# Tuning a nanobody against a gastropod fatty-acid binding domain

The target is a gastropod protein containing a lipocalin/cytosolic fatty-acid binding domain. Its modelled binding site spans a helical segment and neighbouring strands and loops.

Target sequence: MAQFCGKWELVSCDENFDKYMEAVGVSPEMRKLAQTALTAGSKLVLNISVDGNKWSIGLLTKEGEKTDVFIEGEPVEVTTLDGRKVKTTYTLEGDSLVELQQGDGFESRNVRTVNGDTMTMVLTTKSVTCTRIYKKIS

Starting nanobody: QLQLVESGGGLVQAGGSLRLSCTASGSTAIMGWFRQGPGKEREFVAVIFRILGLKYYVDSVKGRFTISRDNAKNTLYLQMNSLKSEDTAVYYCAAYREGRRARDYWGKGTRVTVSS

The predicted pose of the binder on its target:
Amino acid sequence: MAQFCGKWELVSCDENFDKYMEAVGVSPEMRKLAQTALTAGSKLVLNISVDGNKWSIGLLTKEGEKTDVFIEGEPVEVTTLDGRKVKTTYTLEGDSLVELQQGDGFESRNVRTVNGDTMTMVLTTKSVTCTRIYKKIS
Amino acid sequence: QLQLVESGGGLVQAGGSLRLSCTASGSTAIMGWFRQGPGKEREFVAVIFRILGLKYYVDSVKGRFTISRDNAKNTLYLQMNSLKSEDTAVYYCAAYREGRRARDYWGKGTRVTVSS
């Protein structure tokens, strides 16, 4: 659990990100915006902490931090950046933090695994898998 | 459903400024500007997210254009400064409505002409 804590900068997103977004229902124009905003060049930073069974995952920007709080195994409703309302549940499966995101007509399984200062996030929906790599910066 | 109405286009000399507005008939998760120049495909200009007010710009307008939104009025703005002839285009307001499914909505556009 402690291995996930810290600030993580996105450094790599594989070539399947566009197909993944299409599979979860993101429109062509929004996929173009997301490739600008959510890929390695964006220097996206996540801030992860845990206190007991309460997880905090924050998106850090120059404008501030938007933090979502989760309790393991308890679903919460969130709105994605593109405006989709989804139910998301975080669980620990071995050494992996598994996010199940359920929306209208899709599910996505987003798995975070830490090895040293590298966090690998594998996004899977239907038969499409996208891998994103984060590096610990603090 | 969701309607978007742009205004503020016009003729301006190079180096000048214009402010575009776009009023949405309802709440949106994301609003943005795209433009289509003569003989060109429509391109992304700027976007602003409701969450945190996150903003992104195409490289060619960074430092010259500023996007903003007034969520109480469902209104999007684009302040365009230091205009260049290559900024000549029809500017389209676009938005994503919050809901079960992502769906984009587009205005009819407002013409901006930058004379040299």
């Amino acid at each position: 659990m402690a291995q996930f804590c810290g600030k993580w900068e996105l450094v790599s997103c594989d070539e399947n990100f566009d197909k993944y977004m299409e599979a979860v229902g993101v429109s062509p124009e929004m996929r173009k915006l997301a490739q600008t905003a959510l890929t390695a060049g964006s220097k996206l930073v996540l801030n992860i902490s845990v206190d007991g069974n309460k997880w905090s995952i924050g998106l850090l920007t120059k404008e501030g931090e938007k933090t979502d709080v989760f309790i393991e195994g308890e679903p919460v409703e969130v709105t994605t950046l593109d405006g989709r309302k989804v139910k998301t549940t975080y669980t620990l499966e071995g050494d992996s933090l598994v996010e199940l995101q359920q929306g209208d007509g899709f599910e996505s399984r987003n798995v975070r695994t830490v090895n040293g200062d590298t966090m690998t996030m594998v996004l899977t929906t239907k038969s499409v898998t996208c891998t994103r790599i984060y590096k610990k910066i603090s | 459903q969701l309607q978007l109405v742009e205004s503020g286009g016009g003729l301006v000399q190079a180096g000048g400024s214009l402010r575009l507005s776009c009023t949405a008939s309802g709440s949106t998760a994301i609003m943005g500007w795209f433009r289509q120049g003569p003989g060109k495909e429509r391109e992304f200009v700027a976007v602003i997210f409701r969450i945190l007010g996150l903003k992104y710009y195409v490289d060619s307008v960074k430092g010259r254009f500023t996007i903003s939104r007034d969520n109480a009025k469902n209104t999007l703005y684009l302040q365009m400064n230091s205009l260049k002839s290559e900024d000549t285009a029809v500017y389209y307001c676009a938005a994503y409505r919050e809901g079960r499914r992502a769906r984009d909505y587009w205005g009819k556009g407002t013409r901006v002409t930058v004379s040299s």

All structures and outcomes here come from computation, and none from experiment. Residues are numbered sequentially along each chain, not by an antibody scheme. Each candidate is built on, and compared with, the best design so far, called the incumbent.

## 1. Positions 97 and 104

The binder gets glutamate in place of both Arg97 and Asp104. Their original contacts are unknown, as the starting design cannot be placed reliably on the target. For predicted binding, is this an upgrade or a downgrade?

Result: Neither; a sideways move. The placement remains uncertain, and the start remains the incumbent.

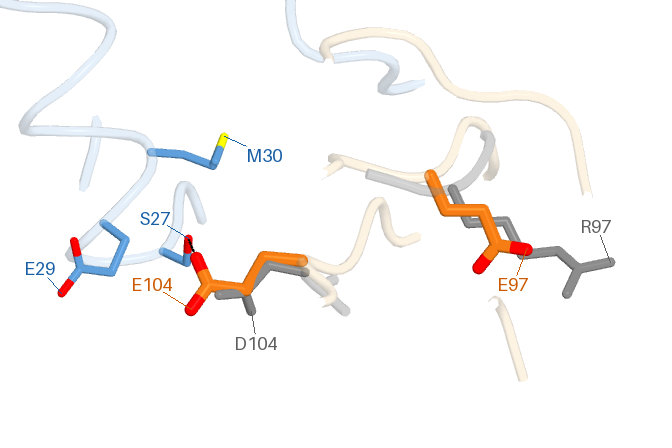
Glutamate in place of binder Arg97 and Asp104, with old side chains gray, new ones orange, and target Ser27, Glu29 and Met30 blue. These views use one predicted model apiece and draw its polar contacts as dashes; the discussion ignores those that don't recur across predictions.

## 2. Positions 52 and 98

Is any binding penalty predicted from aspartate in place of Leu52 and glutamine in place of Glu98, binder residues with no established contacts?

Result: Yes, a penalty. Neither design docks convincingly, so contacts cannot explain it.

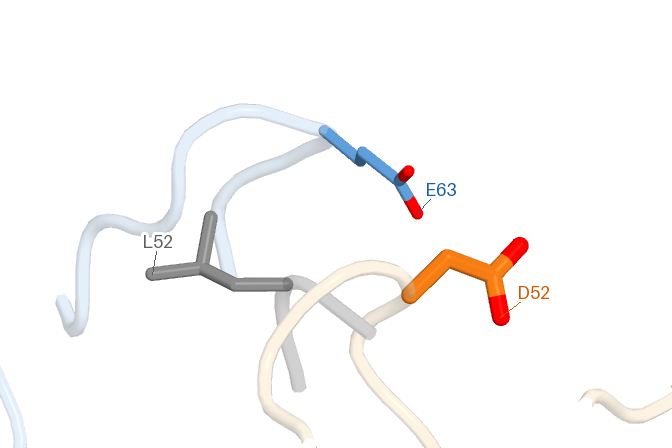
Aspartate in place of binder Leu52 near target Glu63, with the old binder overlaid on the new pose.

## 3. Positions 98 and 100

This candidate has tyrosine in place of Glu98 and tryptophan in place of Arg100, binder residues whose partners are unresolved. Should it be prioritized?

Result: No particular reason; predicted binding is about the same. Trp100 lies against target Val26, Met30, Ala34 and Asp82 and hydrogen-bonds to Asp82, while Tyr98 grazes target Asp82, Gly83 and Arg84. These contacts bring no net advantage, and neither mutation is kept.

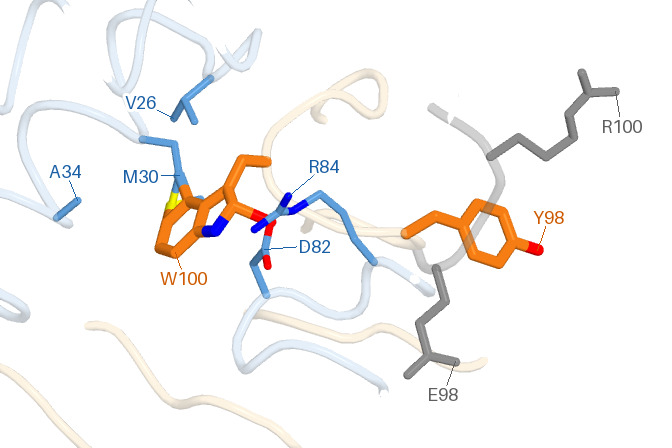
Tyrosine and tryptophan in place of binder Glu98 and Arg100, old binder overlaid, with target Val26, Met30, Ala34, Asp82 and Arg84.

## 4. Positions 54 and 102

The binder takes histidine in place of Leu54 and glutamate in place of Ala102, again with no known contacts to start from. Is that a predicted upgrade or downgrade?

Result: A downgrade. Both positions become more polar, but no dependable structure shows whether that is the cause.

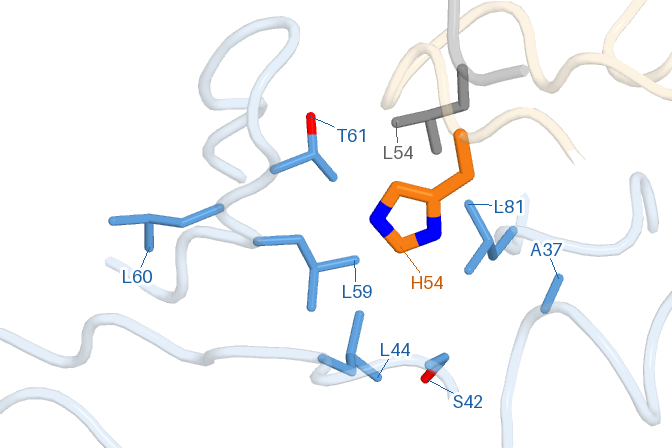
Histidine in place of binder Leu54, with target residues including Leu44, Leu59 and Thr61.

## 5. Positions 96 and 104

Is a binding penalty expected from methionine in place of Tyr96 and threonine in place of Asp104, binder residues whose contacts are undetermined?

Result: None, and no bonus either. Met96 rests on target Met30 and Thr104 brushes target Ser27 and Glu29, but the start stays the incumbent.

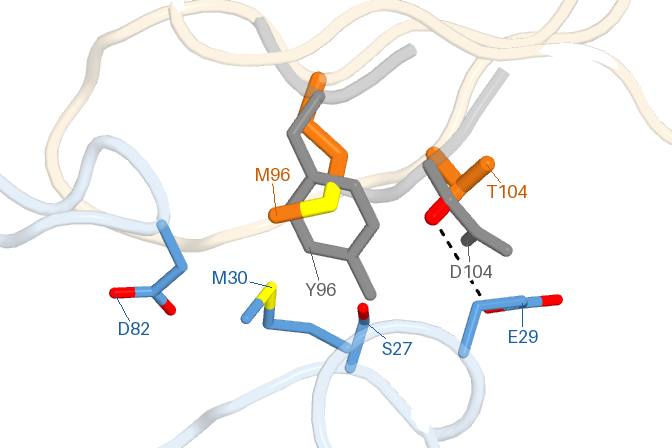
Methionine and threonine in place of binder Tyr96 and Asp104, with target Ser27, Glu29, Met30 and Asp82.

## 6. Positions 30 and 104

Here the binder has alanine in place of Ile30 and glutamate in place of Asp104. Neither original has a reliable position on the target. Does this candidate deserve priority?

Result: Yes; predicted binding rises, and it becomes the incumbent. Ala30 lightly touches target Leu81, and Glu104 hydrogen-bonds to target Ser27. A smaller residue at 30 may let the binder settle where the longer acid reaches the serine. Glu104 brings no gain alongside Glu97 in candidate 1, so it cannot take sole credit.

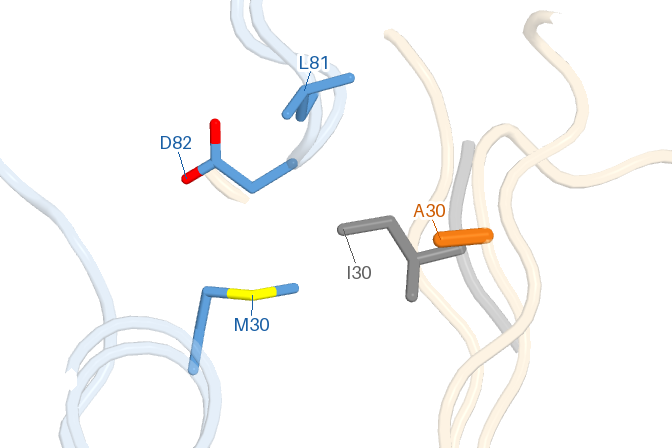
Alanine in place of binder Ile30, with target Met30, Leu81 and Asp82.

## 7. Positions 50 and 97

The mutations are lysine in place of Arg50, which has no lasting target contact, and glutamate in place of Arg97, which skims target Asp82 and Gly83. For modelled binding, upgrade or downgrade?

Result: An upgrade, and both mutations join the incumbent. The contacts at both positions are unchanged and do not explain the gain. An effect on the binder's own loop shape is possible.

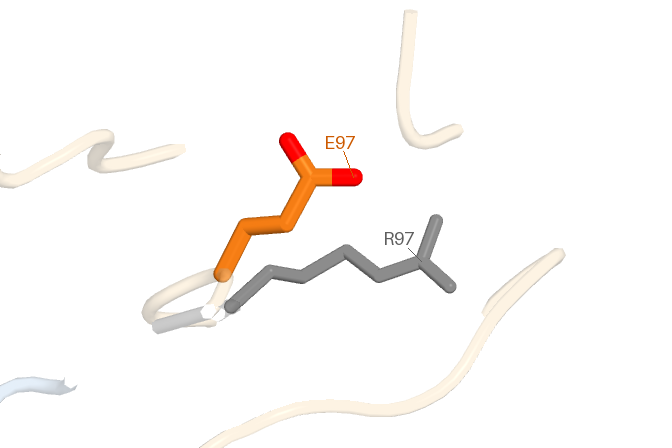
Glutamate in place of binder Arg97, with no target residue near enough to draw.

## 8. Positions 30 and 104

Binder Ala30 grazes target Leu81, while Glu104 hydrogen-bonds to target Ser27 and rests against it and Glu29. Any predicted penalty from isoleucine in place of Ala30 and aspartate in place of Glu104?

Result: Yes, a large one. Ile30 presses on target Met30 and Asp82, and binder Asp104 scarcely reaches target Ser27 and Glu29. Binder Phe34, Phe49 and Glu98 lose contact with target Glu29, Met30 and Thr79, respectively. Added bulk and a shorter acid may together unseat the interface, mirroring candidate 6.

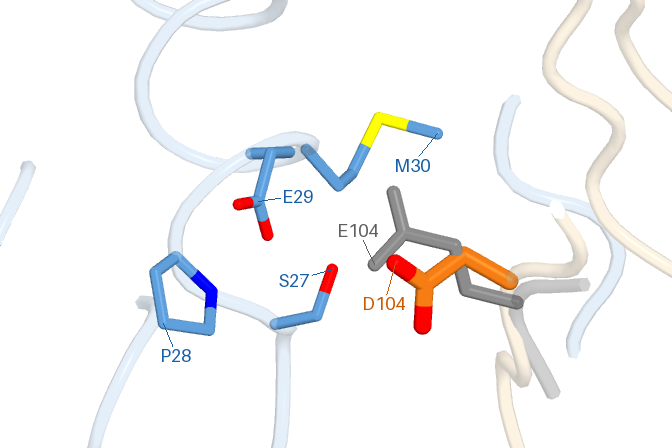
Aspartate in place of binder Glu104, with target Ser27, Pro28, Glu29 and Met30.

## 9. Positions 54 and 100

Binder Leu54 sits against target Thr61, and Arg100 forms a salt bridge with target Asp104. Should a candidate with proline in place of Leu54 and glycine in place of Arg100 be prioritized?

Result: No; predicted binding falls sharply, and the binder has no clear placement. Proline restricts the backbone, while glycine loosens it and cannot form the salt bridge, so either could be responsible.

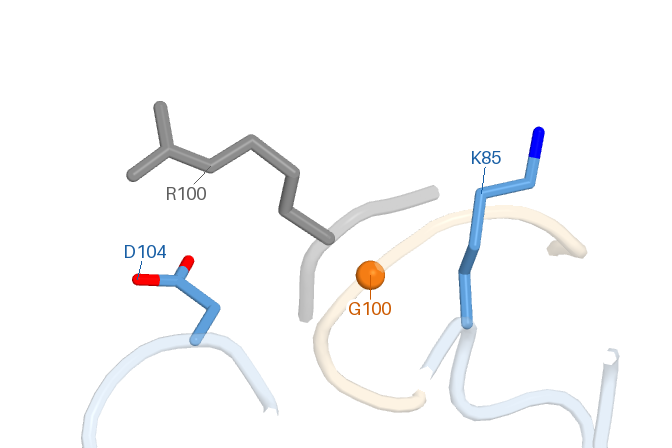
Glycine in place of binder Arg100, with target Lys85 and Asp104.

## 10. Positions 100 and 104

The binder gets glycine in place of Arg100, the partner of target Asp104, and aspartate in place of Glu104, which contacts target Ser27 and Glu29. Is an upgrade or a downgrade expected?

Result: A large downgrade. Gly100 makes no steady contact, and binder Asp104 touches target Glu29 without the hydrogen bond to Ser27. Binder Phe34 and Phe44 gain contacts with target Leu33 and Thr36, but other packing is lost, including that of Arg101 on target Asp104. Removing both polar anchors probably outweighs the gains.

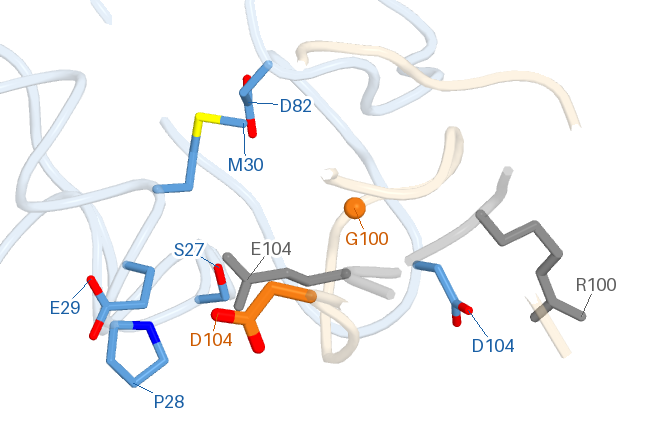
Glycine and aspartate in place of binder Arg100 and Glu104, with target residues including Ser27, Glu29 and Asp104.

## 11. Positions 101 and 104

Binder Arg101 also forms a salt bridge with target Asp104, while Glu104 hydrogen-bonds to target Ser27. Any computed penalty from lysine in place of Arg101 and asparagine in place of Glu104?

Result: Yes, a penalty. Lys101 touches target Asp104 without a salt bridge, and Asn104 only brushes target Ser27 and Glu29. Binder Phe49 and Tyr56 pick up target Leu33. The lost polar links suggest that reach and geometry matter as well as charge.

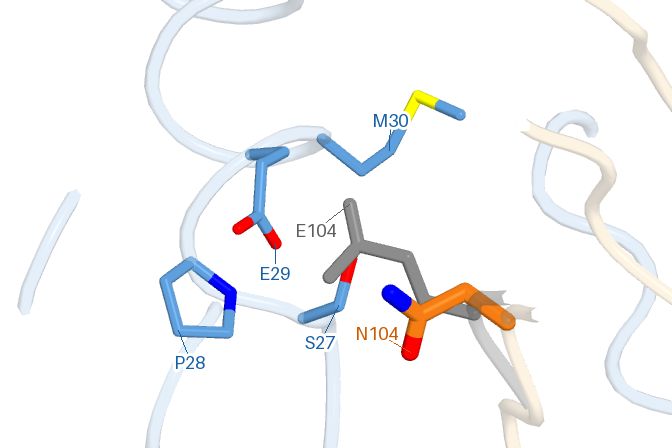
Asparagine in place of binder Glu104, with target Ser27, Pro28, Glu29 and Met30.

## 12. Positions 53 and 96

This candidate has asparagine in place of Gly53, which lacks a steady target contact, and lysine in place of Tyr96, which lies on target Met30. Is it worth prioritizing?

Result: Yes; predicted binding rises, and it becomes the incumbent. Asn53 finds no stable partner, while Lys96 touches target Met30 and Asp82. Binder Phe34 gains target Met30 and Leu33, and Phe44 gains Thr36, though Phe49 leaves Met30 and Glu104 stops packing against Glu29. Lysine's hydrocarbon stem may suit the methionine and its charge the nearby acid, but neither mutation is tested alone.

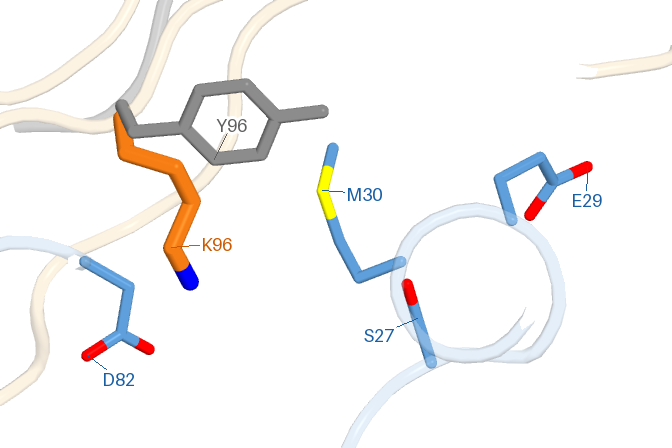
Lysine in place of binder Tyr96, with target Ser27, Glu29, Met30 and Asp82.

## 13. Positions 96 and 101

Binder Lys96 spans target Met30 and Asp82, and Arg101 pairs with target Asp104. Is alanine in place of Lys96 with tyrosine in place of Arg101 a predicted upgrade or downgrade?

Result: A large downgrade. Ala96 hardly reaches target Asp82, and Tyr101 meets target Asp104 with a hydrogen bond instead of a salt bridge. Binder Phe34 loses target Glu29 and Met30, and Ala102 loses Gly83. Reduced packing and less positive charge beside target acids are plausible causes.

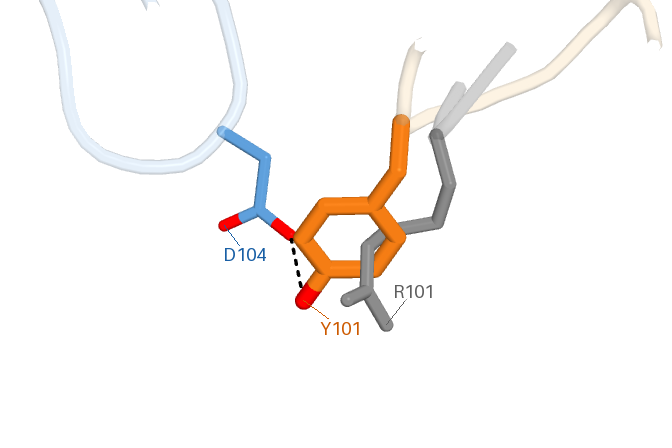
Tyrosine in place of binder Arg101, with target Asp104.

## 14. Positions 102 and 104

Binder Ala102 nestles against target Gly83 and Arg84. Glu104 hydrogen-bonds to target Ser27, touches Met30 and lies near the like-charged Glu29. Any predicted penalty from glycine in place of Ala102 and aspartate in place of Glu104?

Result: Yes, a heavy one, and no trustworthy pose emerges. Both side chains shorten, which may cost loop packing and the serine hydrogen bond.

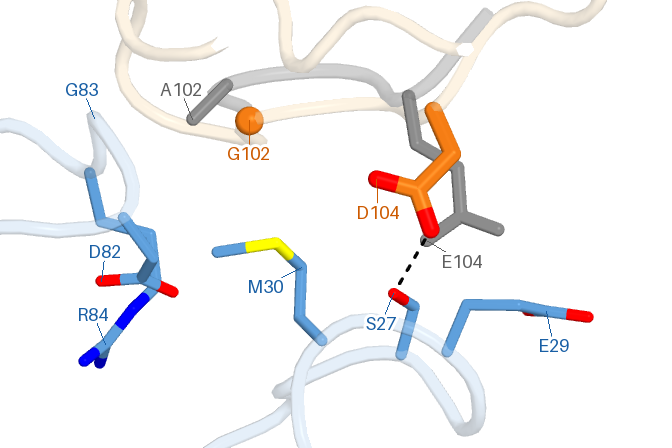
Glycine and aspartate in place of binder Ala102 and Glu104, with target residues including Ser27, Glu29, Gly83 and Arg84.

## 15. Positions 97 and 104

Binder Glu97 skims target Asp82 and Gly83, while Glu104 engages target Ser27 and Met30. Should lysine in place of Glu97 with asparagine in place of Glu104 get priority?

Result: No; computed binding drops steeply. Lys97 just reaches target Gly83, Asn104 has no lasting contact, and the binder shifts. Its Phe34 leaves the target helix, while Phe49 meets target Met30 and Leu33, and Ile51 meets Thr79. Losing the serine bond may contribute, as may restoring the positive charge removed in candidate 7.

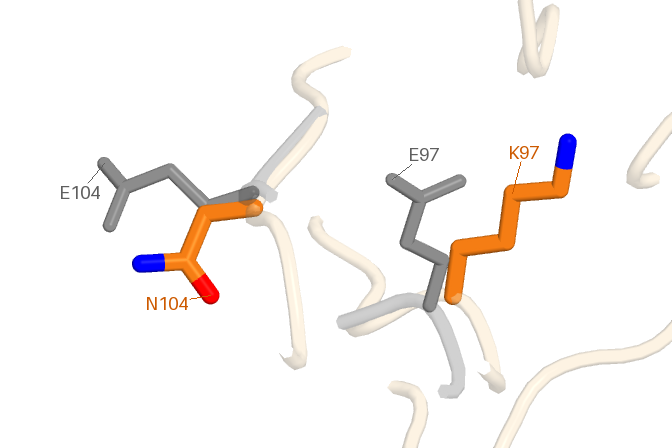
Lysine and asparagine in place of binder Glu97 and Glu104, old binder overlaid, with no target residue near enough to draw.

## 16. Positions 97 and 99

Binder Glu97 lightly contacts target Asp82 and Gly83, and Gly99 makes backbone-to-backbone hydrogen bonds with target Gly83 and Lys85. Is glutamine in place of Glu97 with glutamate in place of Gly99 a modelled upgrade or downgrade?

Result: A large downgrade, with no reliable docking. Such close backbone pairing may need glycine's small size and flexibility, although the glutamine could also matter.

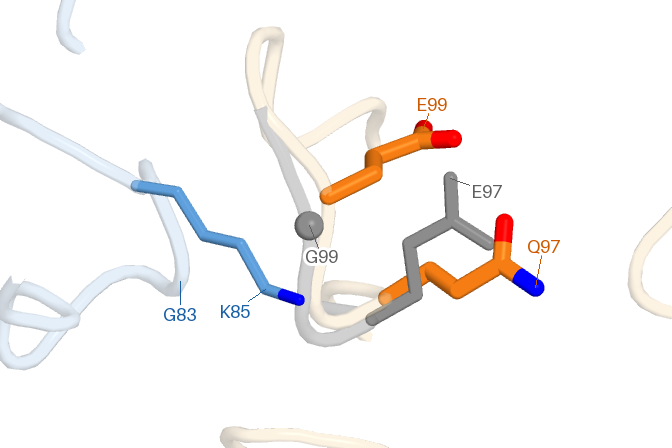
Glutamine and glutamate in place of binder Glu97 and Gly99, with target Gly83 and Lys85.

## 17. Positions 52 and 101

Binder Leu52 lies along target Gly64, Glu65 and Lys66, and Arg101 pairs with target Asp104. Any expected penalty from asparagine in place of Leu52 and tyrosine in place of Arg101?

Result: Yes, a severe one, and the placement becomes uncertain. Nonpolar strand packing and a salt bridge are probably both lost, consistent with candidates 2 and 13.

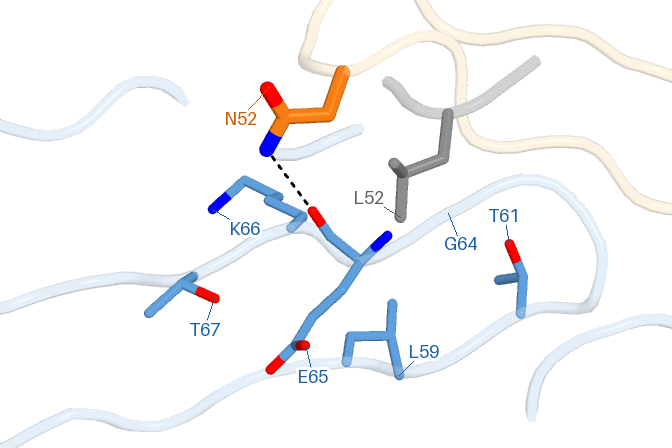
Asparagine in place of binder Leu52, with target residues including Gly64, Glu65 and Lys66.

## What this target wants

Candidate 12 is the best design, with far better predicted binding than the start. It carries Ala30, Lys50, Asn53, Lys96, Glu97 and Glu104.

Final nanobody: QLQLVESGGGLVQAGGSLRLSCTASGSTAAMGWFRQGPGKEREFVAVIFKILNLKYYVDSVKGRFTISRDNAKNTLYLQMNSLKSEDTAVYYCAAKEEGRRAREYWGKGTRVTVSS

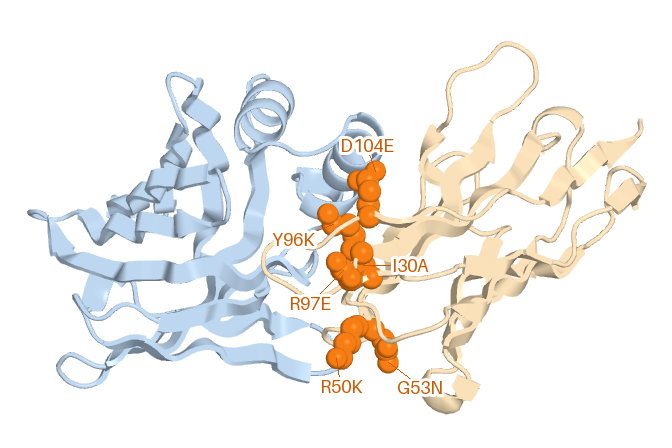
The final complex, with the target pale blue, the binder pale orange and side chains that differ from the start as orange spheres.

The predictions favor a binder loop matched to the target's polar surface: lysine at 96 beside target Met30 and Asp82, arginines at 100 and 101 for target Asp104, and a glutamate at 104 long enough to reach target Ser27. Between them, binder Gly99 and Ala102 fit closely around target Gly83.

Nonpolar and aromatic side chains supply much of the remaining modelled interface. Binder Phe34, Phe44, Val47 and Tyr56 cover the target's helical region, Phe49 and Ile51 meet target Leu81, and Leu52 and Leu54 lie on its strands.

Because the mutations come in pairs, individual contributions remain inferences. With that caution, the predictions favor keeping binder position 30 small and 97 acidic, and avoiding polar replacements for Leu52 or Leu54, a side chain at 99, the loss of either loop arginine, or a shorter residue at 104.